Q: The target is a DUF2513 domain-containing protein, and the binder is a 94-residue minibinder. Which surface of the target does the binder cover?
Target sequence: MKLNHDCVRSVLLYLEEEMGLRSVLFASEIELEEYEMNDILYTVEKLSEAGFLNCISASDLNRTDYSIRSITWIGHQFLDNIRDENVFKEVKTTVFEKVGSASLLILSELTREFIMKKLGL
Starting binder sequence: STVTIEKPIAEEKTDNDVLRDRLYELYDRVDENDEELLSATLGLVRSFLGEYRKNPSPSLVKTETLPNGTVIEVTPGIDKDGYIAARLTIQLNN

In silico complex, binder last:
């Protein structure tokens, strides 16, 4: 499966809206009509592997699922950097033009650099 | 030592609602950072609920033994209001 960067942003925004302190949400409970459940599950898995989500597997032999405990501190930093749709659109365009695709960690670094340039740093 | 959780499963609760309730109980009783234990417990409870809802049986038992010797067991029960109460027992090793 291919990681969908729009799904990444949508999942993080959804989790920020729906989760409070000590919340538990299962990836299968995420309601984003734009995406198939397999895309959402894959996105959650990759966000967890990248350290942006703190998850515990809730899978059995018949299905994959994740218990999402929190967005991590680094995950919040990444979300804040991609929150603005215009910033995110520009970073995605740069990724597509220069390299075609990027990992979550590369996307995060490119977004940080883009914001730093806008601030004159 | 042994951790026992016996809570009713309301007819309107989804499997995920049950799993969430069990997680909250476990966070107060076991090491909340023991991801192997928590993940194994969730998988076992989910497996139990799926099988029990399809074919209820008072003799259905799901058991898992972890590499460290910890034993997790899920059995049926009935609470005071006639609802199934999935009894979760965890026998911690050490």
């Amino acid at each position: 499966m291919k990681l969908n960067h729009d799904c990444v942003r949508s999942v993080l925004l959804y989790l920020e809206e729906e989760m409070g302190l000590r919340s538990v949400l299962f990836a299968s409970e995420i309601e984003l009509e734009e995406y198939e459940m397999n895309d959402i599950l894959y996105t959650v898995e990759k966000l967890s592997e990248a350290g942006f989500l703190n998850c515990i597997s809730a899978s059995d032999l018949n299905r994959t699922d994740y218990s999402i405990r929190s967005i991590t501190w680094i995950g919040h930093q990444f979300l804040d950097n991609i929150r603005d749709e215009n910033v995110f659109k520009e970073v995605k365009t740069t990724v597509f033009e220069k390299v075609g695709s990027a990992s979550l960690l590369i996307l995060s670094e490119l977004t940080r650099e883009f914001i730093m340039k806008k601030l004159g740093l | 030592s042994t951790v026992t959780i016996e809570k009713p499963i309301a007819e309107e609760k989804t499997d995920n609602d049950v799993l969430r309730d069990r997680l909250y109980e476990l966070y107060d009783r076991v090491d909340e950072n023991d991801e192997e234990l928590l993940s194994a417990t969730l998988g076992l409870v989910r497996s139990f609920l799926g099988e029990y809802r399809k074919n209820p049986s008072p003799s259905l038992v799901k058991t898992e033994t972890l590499p460290n010797g910890t034993v997790i067991e899920v059995t049926p029960g009935i609470d005071k209001d006639g609802y199934i109460a999935a009894r979760l027992t965890i026998q911690l090793n050490n």

A: Two binder helices lie across a mixed surface. On the target, Val24, Phe26, Ile56 and Ala58 offer greasy contact, while Arg22, Glu29, Arg63, Asp65 and Arg69 bring charge. Binder helix 1 mostly meets the loop from Arg22 to Phe26 and the helix start at Ser28 and Glu29; helix 2 follows the strand from Asn54 to Ser57 and the loop beyond it. All of this is computed, not measured: the structures are models, and each binding change reflects how a structure prediction model scores that variant's interface.

Q: Trial 1 changes binder Glu35 to Lys and Gly43 to Ser. Glu35 only grazes target Cys55 and Ile56, and Gly43 lightly meets Ser59 and Asp60. If this variant were made, would it lose grip on the target?

A: Yes, its grip is predicted to loosen greatly, so the starting design stays the parent sequence. The model places the variant without confidence, leaving no contacts to interpret, and the two changes can't be separated.

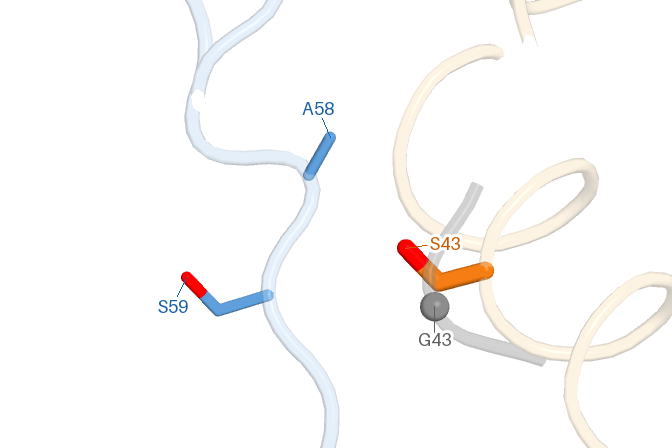
Gly43 to Ser on the binder, laid onto the earlier pose, with the old side chain gray, the new one orange, and target Ala58 and Ser59 blue. Throughout, dashed lines are the polar contacts of just the one model drawn; the discussion ignores those that don't recur across predictions.

Q: Trial 2 changes Tyr27 to Gln, again with Gly43 to Ser. Tyr27 lies against target Arg69. Does the pair improve binding, or is it a liability?

A: It's a serious liability, by prediction, and the parent sequence is unchanged. Again there is no reliable pose. Gly43 to Ser is common to both trials so far, which makes it a suspect, not a proven cause.

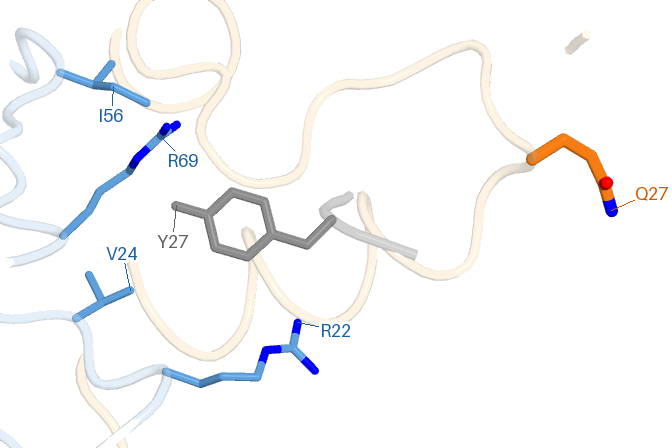
Tyr27 to Gln on the binder, laid onto the earlier pose, near target Arg22, Val24, Ile56 and Arg69.

Q: Trial 3 returns to Glu35 to Lys, now with Arg22 to Phe. Binder Arg22 has no steady contact with the target. How would you describe the impact on binding?

A: Positive, most likely: the variant is predicted to bind better, and both changes carry forward. Lys35 now hydrogen-bonds to target Asn54 and to the backbone of Cys55, probably because its long, polar-tipped chain suits that strand. Phe22 still touches nothing steadily, so its share is unknown. Nearby, binder Glu32 trades a backbone hydrogen bond to Arg69 for a salt bridge.

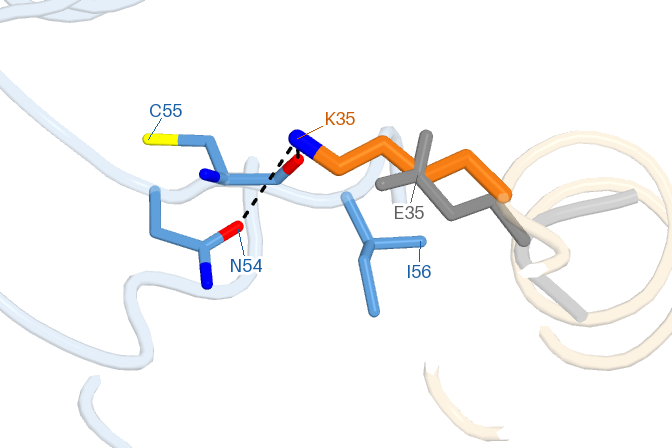
Glu35 to Lys on the binder, beside target Asn54, Cys55 and Ile56.

Q: Trial 4 changes Tyr27 to Gln and Ser59 to Asp. In the new parent sequence, Tyr27 packs against target Ile56 and Arg69, while binder Ser59 has no steady contact. Does the variant retain less affinity for the target than the parent?

A: No, it is predicted to hold more, and both changes carry forward. Gln27 hydrogen-bonds to Arg69, a plausible gain from swapping an aromatic ring for a polar amide beside a charged residue. Binder Asp28 also forms a salt bridge with target Arg22, and Glu32 returns to its backbone hydrogen bond with Arg69. Asp59 makes no steady contact, so its role is unclear.

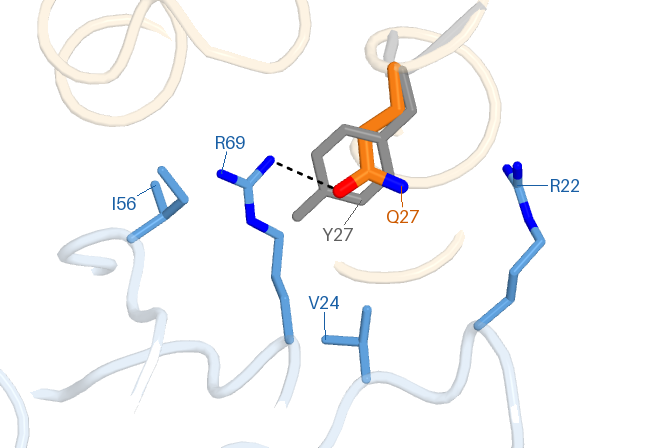
Tyr27 to Gln on the binder, near target Arg22, Val24, Ile56 and Arg69.

Q: Trial 5 changes Arg20 to His and Asp28 to Thr. Arg20 hydrogen-bonds to the backbone of target Val24, packs on Val24 and Phe26, and pairs with Glu29; Asp28 pairs with target Arg22. Would this hurt how the binder sticks to the target?

A: Yes, it's predicted to hurt badly, and the parent sequence stays. His20 keeps the Val24 and Phe26 contacts but has only a hydrogen bond to Glu29, and Thr28 has no steady contact. Losing two charge pairs is a likely reason, though the trial can't divide the blame.

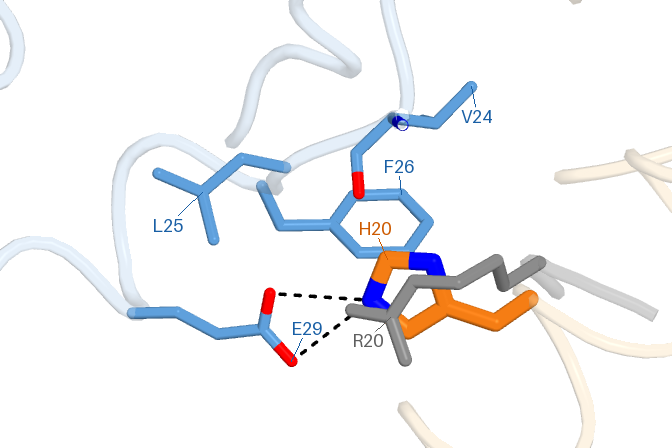
Arg20 to His on the binder, facing target Val24, Leu25, Phe26 and Glu29.

Q: Trial 6 changes Lys35 to Leu and Ser39 to Asn. Lys35 hydrogen-bonds to the backbone of target Cys55 and packs on Ile56; Ser39 rests on Ser57. If this variant were made, would its grip loosen?

A: Yes, the model expects a looser grip, and the parent sequence stays. Leu35 makes only slight contact with Cys55, Ile56 and Arg69. Asn39 keeps its place on Ser57 and adds a hydrogen bond to that residue's backbone. The lost polar contact at 35 probably matters, since leucine cannot replace it.

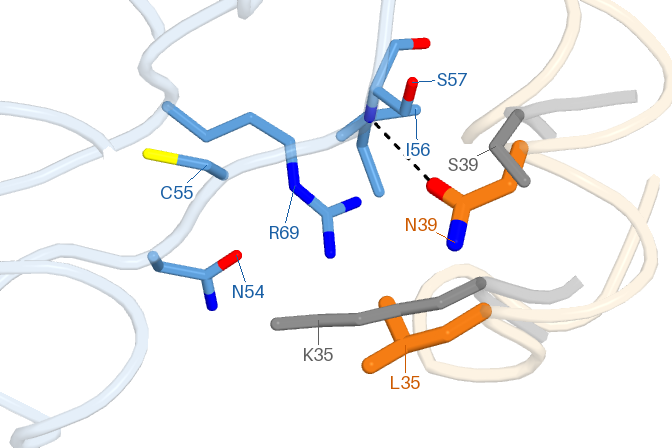
Lys35 to Leu and Ser39 to Asn on the binder, near target Asn54, Cys55, Ile56, Ser57 and Arg69.

Q: Trial 7 changes Leu23 to Trp and Leu38 to Ile. Leu23 packs on target Val24, and Leu38 on Ile56. Does this improve binding, or is it a liability?

A: It's a predicted liability, and a large one; the parent sequence stays. Trp23 reaches both Val24 and Arg69, and Ile38 still packs on Ile56. Elsewhere, the Asp28 salt bridge and Leu42's contact with Ile56 disappear. Tryptophan's bulk may disturb the fit, but the contacts don't fully explain so large a drop.

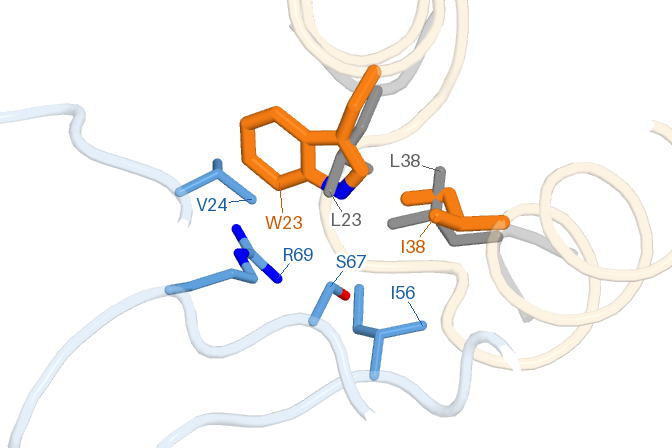
Leu23 to Trp and Leu38 to Ile on the binder, near target Val24, Ile56, Ser67 and Arg69.

Q: Trial 8 changes Arg20 to Ile and Leu42 to Lys. Arg20 holds Val24, Phe26 and Glu29 as before; Leu42 packs on target Ile56 and Ala58. How would you describe the impact on binding?

A: Strongly negative, most likely, so the parent sequence stays. The model gives no trustworthy pose. Isoleucine cannot pair with Glu29, and lysine puts charge where a greasy side chain sat; either could contribute.

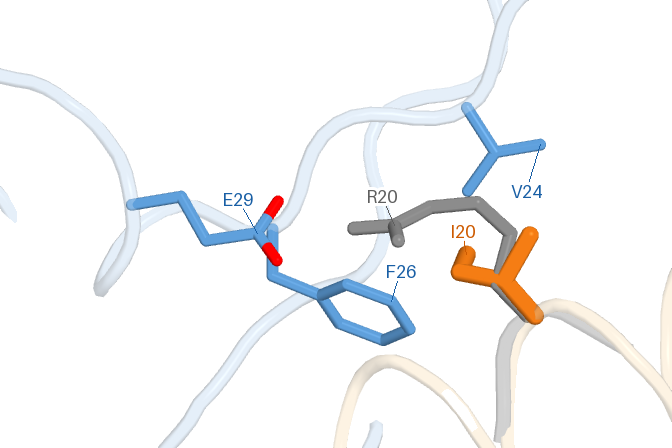
Arg20 to Ile on the binder, laid onto the earlier pose, facing target Val24, Phe26 and Glu29.

Q: Trial 9 changes Arg20 to Gln and Leu23 to Phe, altering the same Arg20 contacts and Leu23's packing on Val24. Does the variant retain less affinity than the parent sequence?

A: Yes, it is predicted to retain far less, and the parent stays. The pose is again too uncertain to read. Glutamine is polar but uncharged, so it can't restore the salt bridge with Glu29; the effect of Phe23 isn't isolated.

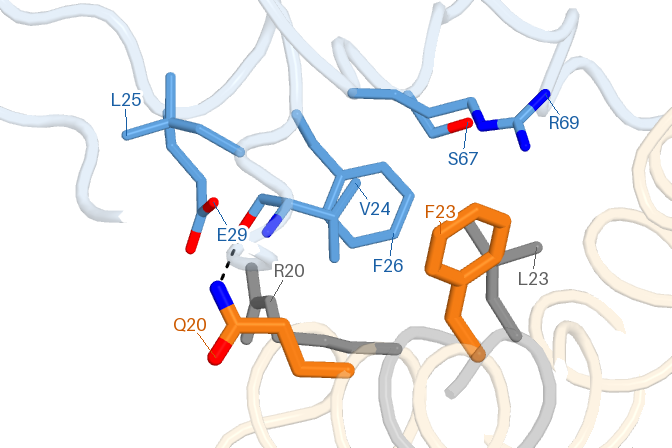
Arg20 to Gln and Leu23 to Phe on the binder, near target Val24, Leu25, Phe26, Glu29, Ser67 and Arg69.

Q: Trial 10 changes Leu38 to Glu and Gly43 to Ala. Leu38 packs on target Ile56, and Gly43 lightly meets Ser59 and Asp60. Would this hurt how the binder sticks?

A: Yes, the prediction is a large loss, and the parent sequence stays. Glu38 gains a salt bridge with Arg69 and still touches Ile56, but Gln27 loses its hydrogen bond to Arg69, and Leu42 loses its contact with Ile56. Ala43 keeps only light contact with Ser59. One new charge pair apparently doesn't repay the disruption around it.

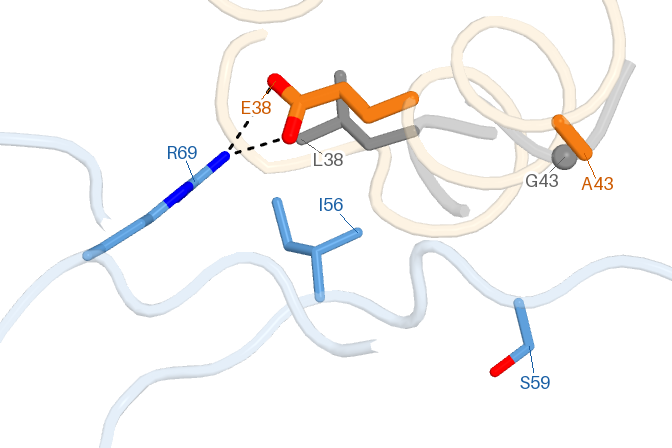
Leu38 to Glu and Gly43 to Ala on the binder, near target Ile56, Ser59 and Arg69.

Q: Trial 11 changes Leu38 to Gln and Leu42 to Ala. Both leucines pack on Ile56, and Leu42 also covers Ala58. If this variant were made, would it lose grip?

A: Yes, its grip is predicted to loosen, and the parent sequence stays. Gln38 merely brushes Ile56 and Arg69, while Ala42 keeps Ala58 but not Ile56. Less greasy surface over Ile56 is the likely reason.

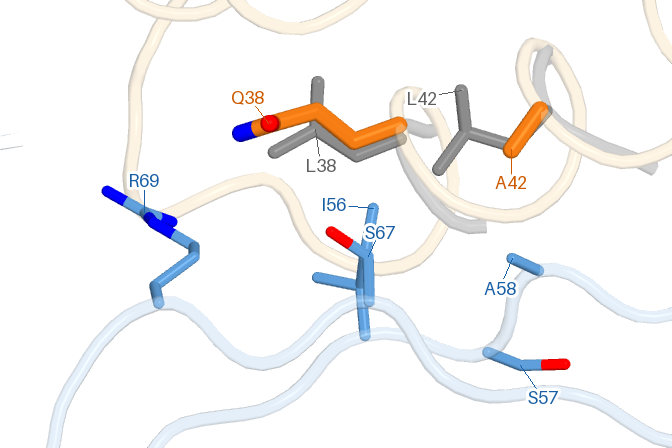
Leu38 to Gln and Leu42 to Ala on the binder, near target Ile56, Ser57, Ala58, Ser67 and Arg69.

Q: Trial 12 changes Arg20 and Leu42, both to Tyr. The parent contacts are Arg20's with Val24, Phe26 and Glu29, and Leu42's with Ile56 and Ala58. Improvement or liability?

A: A severe liability, according to the model, and the parent sequence stays. No dependable pose emerges. Tyrosine lacks arginine's positive charge and is bulkier than leucine, so either site could be at fault.

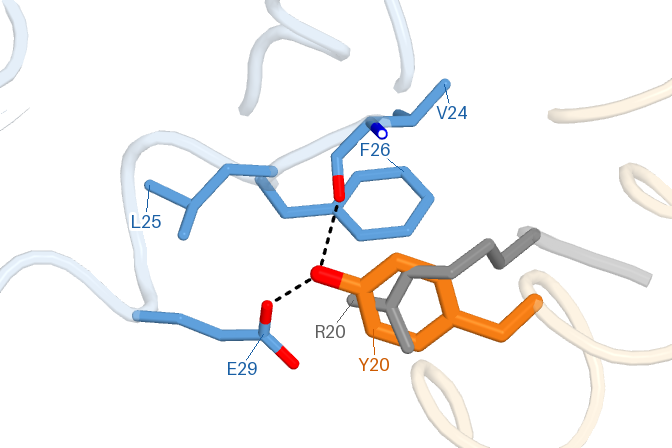
Arg20 to Tyr on the binder, facing target Val24, Leu25, Phe26 and Glu29.

Q: Trial 13 changes Gln27 back to Tyr and Lys35 to Tyr. Gln27 hydrogen-bonds to Arg69; Lys35 bonds to the Cys55 backbone and packs on Ile56. How would you describe the impact?

A: Negative, most likely, with the parent sequence kept. Tyr35 actually gains hydrogen bonds to Asn54 and Arg69, but Tyr27 has only faint contacts, and the Asp28 salt bridge with Arg22 is lost. The new bonds at 35 seemingly don't compensate.

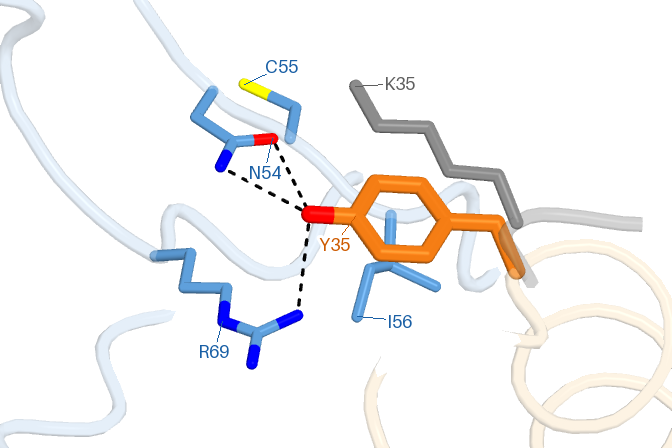
Lys35 to Tyr on the binder, near target Asn54, Cys55, Ile56 and Arg69.

Q: Trial 14 changes Asp28 to Glu and Thr89 to Val. Asp28 pairs with target Arg22, while Thr89 has no steady contact. Does the variant retain less affinity than the parent?

A: No, it is predicted to retain about the same, and the parent sequence stays. Glu28 only skims Arg22, and Val89 touches nothing steadily. The Arg22 salt bridge therefore looks helpful at most, not essential.

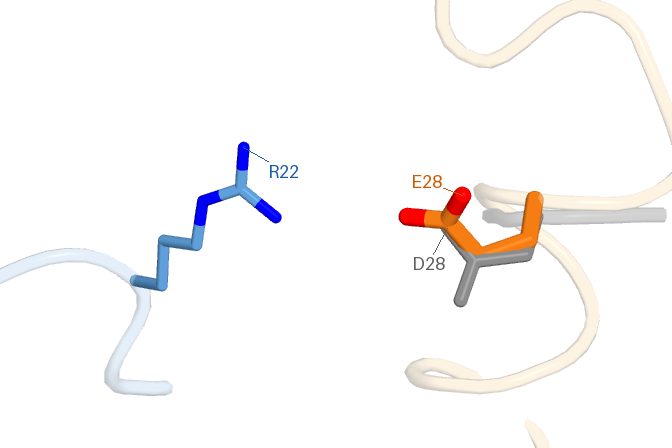
Asp28 to Glu on the binder, beside target Arg22.

Q: Trial 15 changes Leu38 to Met and Arg46 to Lys. Leu38 packs on Ile56. Arg46 hydrogen-bonds to the Ala58 backbone, packs on Asp60 and Arg63, and pairs with Asp65. Would this hurt binding?

A: Yes, it's predicted to hurt a great deal, and the parent sequence stays. Met38 still packs on Ile56. Lys46 keeps the Ala58 bond and Asp60 but loses Arg63 and the Asp65 salt bridge. Keeping the charge evidently doesn't preserve arginine's wider set of contacts.

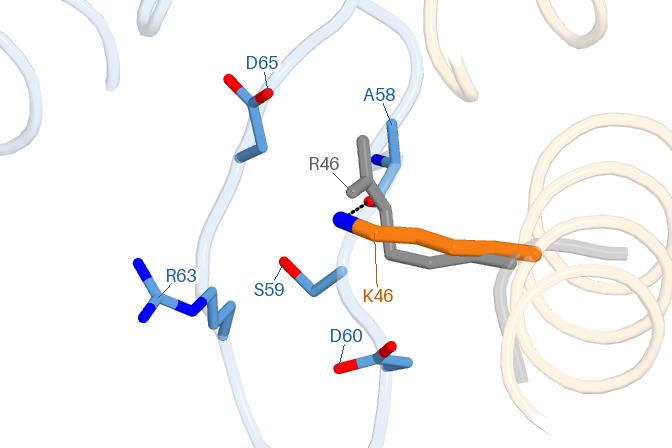
Arg46 to Lys on the binder, near target Ala58, Ser59, Asp60, Arg63 and Asp65.

Q: Trial 16 changes Glu32 to Leu and Leu42 to Glu. Glu32 makes a backbone hydrogen bond to Arg69, and Leu42 packs on Ile56 and Ala58. Would the variant's grip loosen?

A: Yes, considerably, by prediction, and the parent sequence stays. Glu42 keeps both packing contacts and gains Ser67 and Arg69, yet Leu32 only grazes Arg69, and hydrogen bonds from Tyr24 and Gln27 vanish. Placing a charge among greasy contacts is a likely cost.

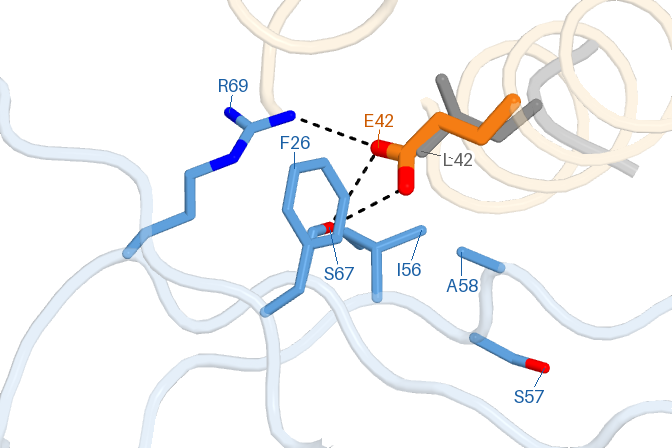
Leu42 to Glu on the binder, near target Phe26, Ile56, Ser57, Ala58, Ser67 and Arg69.

Q: Trial 17 changes Thr4 to Ile and Ile72 to Leu. Neither residue has steady contact with the target. Improvement or liability?

A: Neither; it's predicted to be neutral, and the parent sequence stays. Both new residues also remain clear of the target, which fits the absence of any real effect.

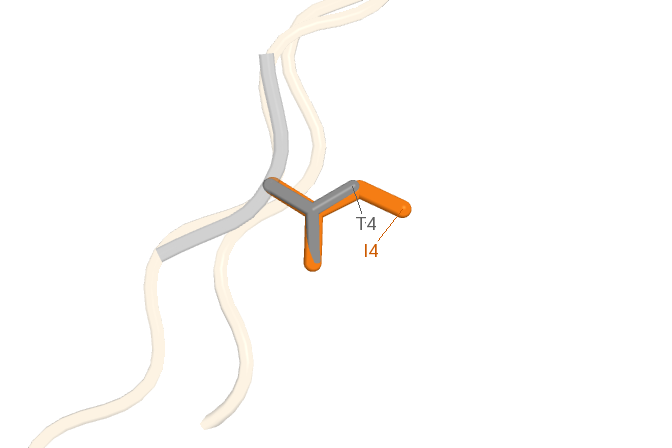
Thr4 to Ile on the binder, with no target residue close enough to be drawn.

Q: Which sequence is the overall best?

A: The one from trial 4, carrying Arg22 to Phe, Glu35 to Lys, Tyr27 to Gln and Ser59 to Asp. It is predicted to bind far better than the start.
Final binder sequence: STVTIEKPIAEEKTDNDVLRDFLYELQDRVDENDKELLSATLGLVRSFLGEYRKNPSPDLVKTETLPNGTVIEVTPGIDKDGYIAARLTIQLNN

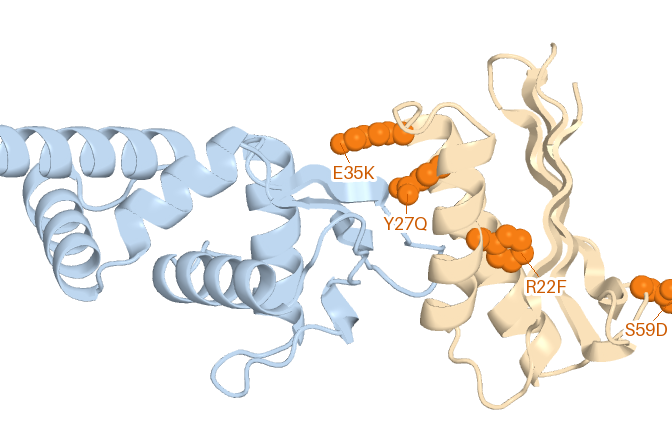
The whole final complex, target pale blue and binder pale orange, with the side chains that differ from the start as orange spheres.

Q: So what does this target want from a binder?

A: The predictions favor arginine at 20, to pair with Glu29 while covering Val24 and Phe26: His, Ile, Gln and Tyr all do far worse there, though always alongside another change. They favor leucine at 38 and 42 over Ile56 and Ala58; every substitute tried loses, again in company. Leucine at 23 and arginine at 46 also look worth keeping, on thinner evidence. Beside the polar strand edge and Arg69, lysine at 35 and glutamine at 27 are favored. Position 28 tolerates Glu. Best avoided are charge in the greasy patch, even when it finds a partner, and changes at Gly43, which sit in three losing pairs but are never tested alone. Sites away from the target, such as 4, 72 and 89, appear to matter little.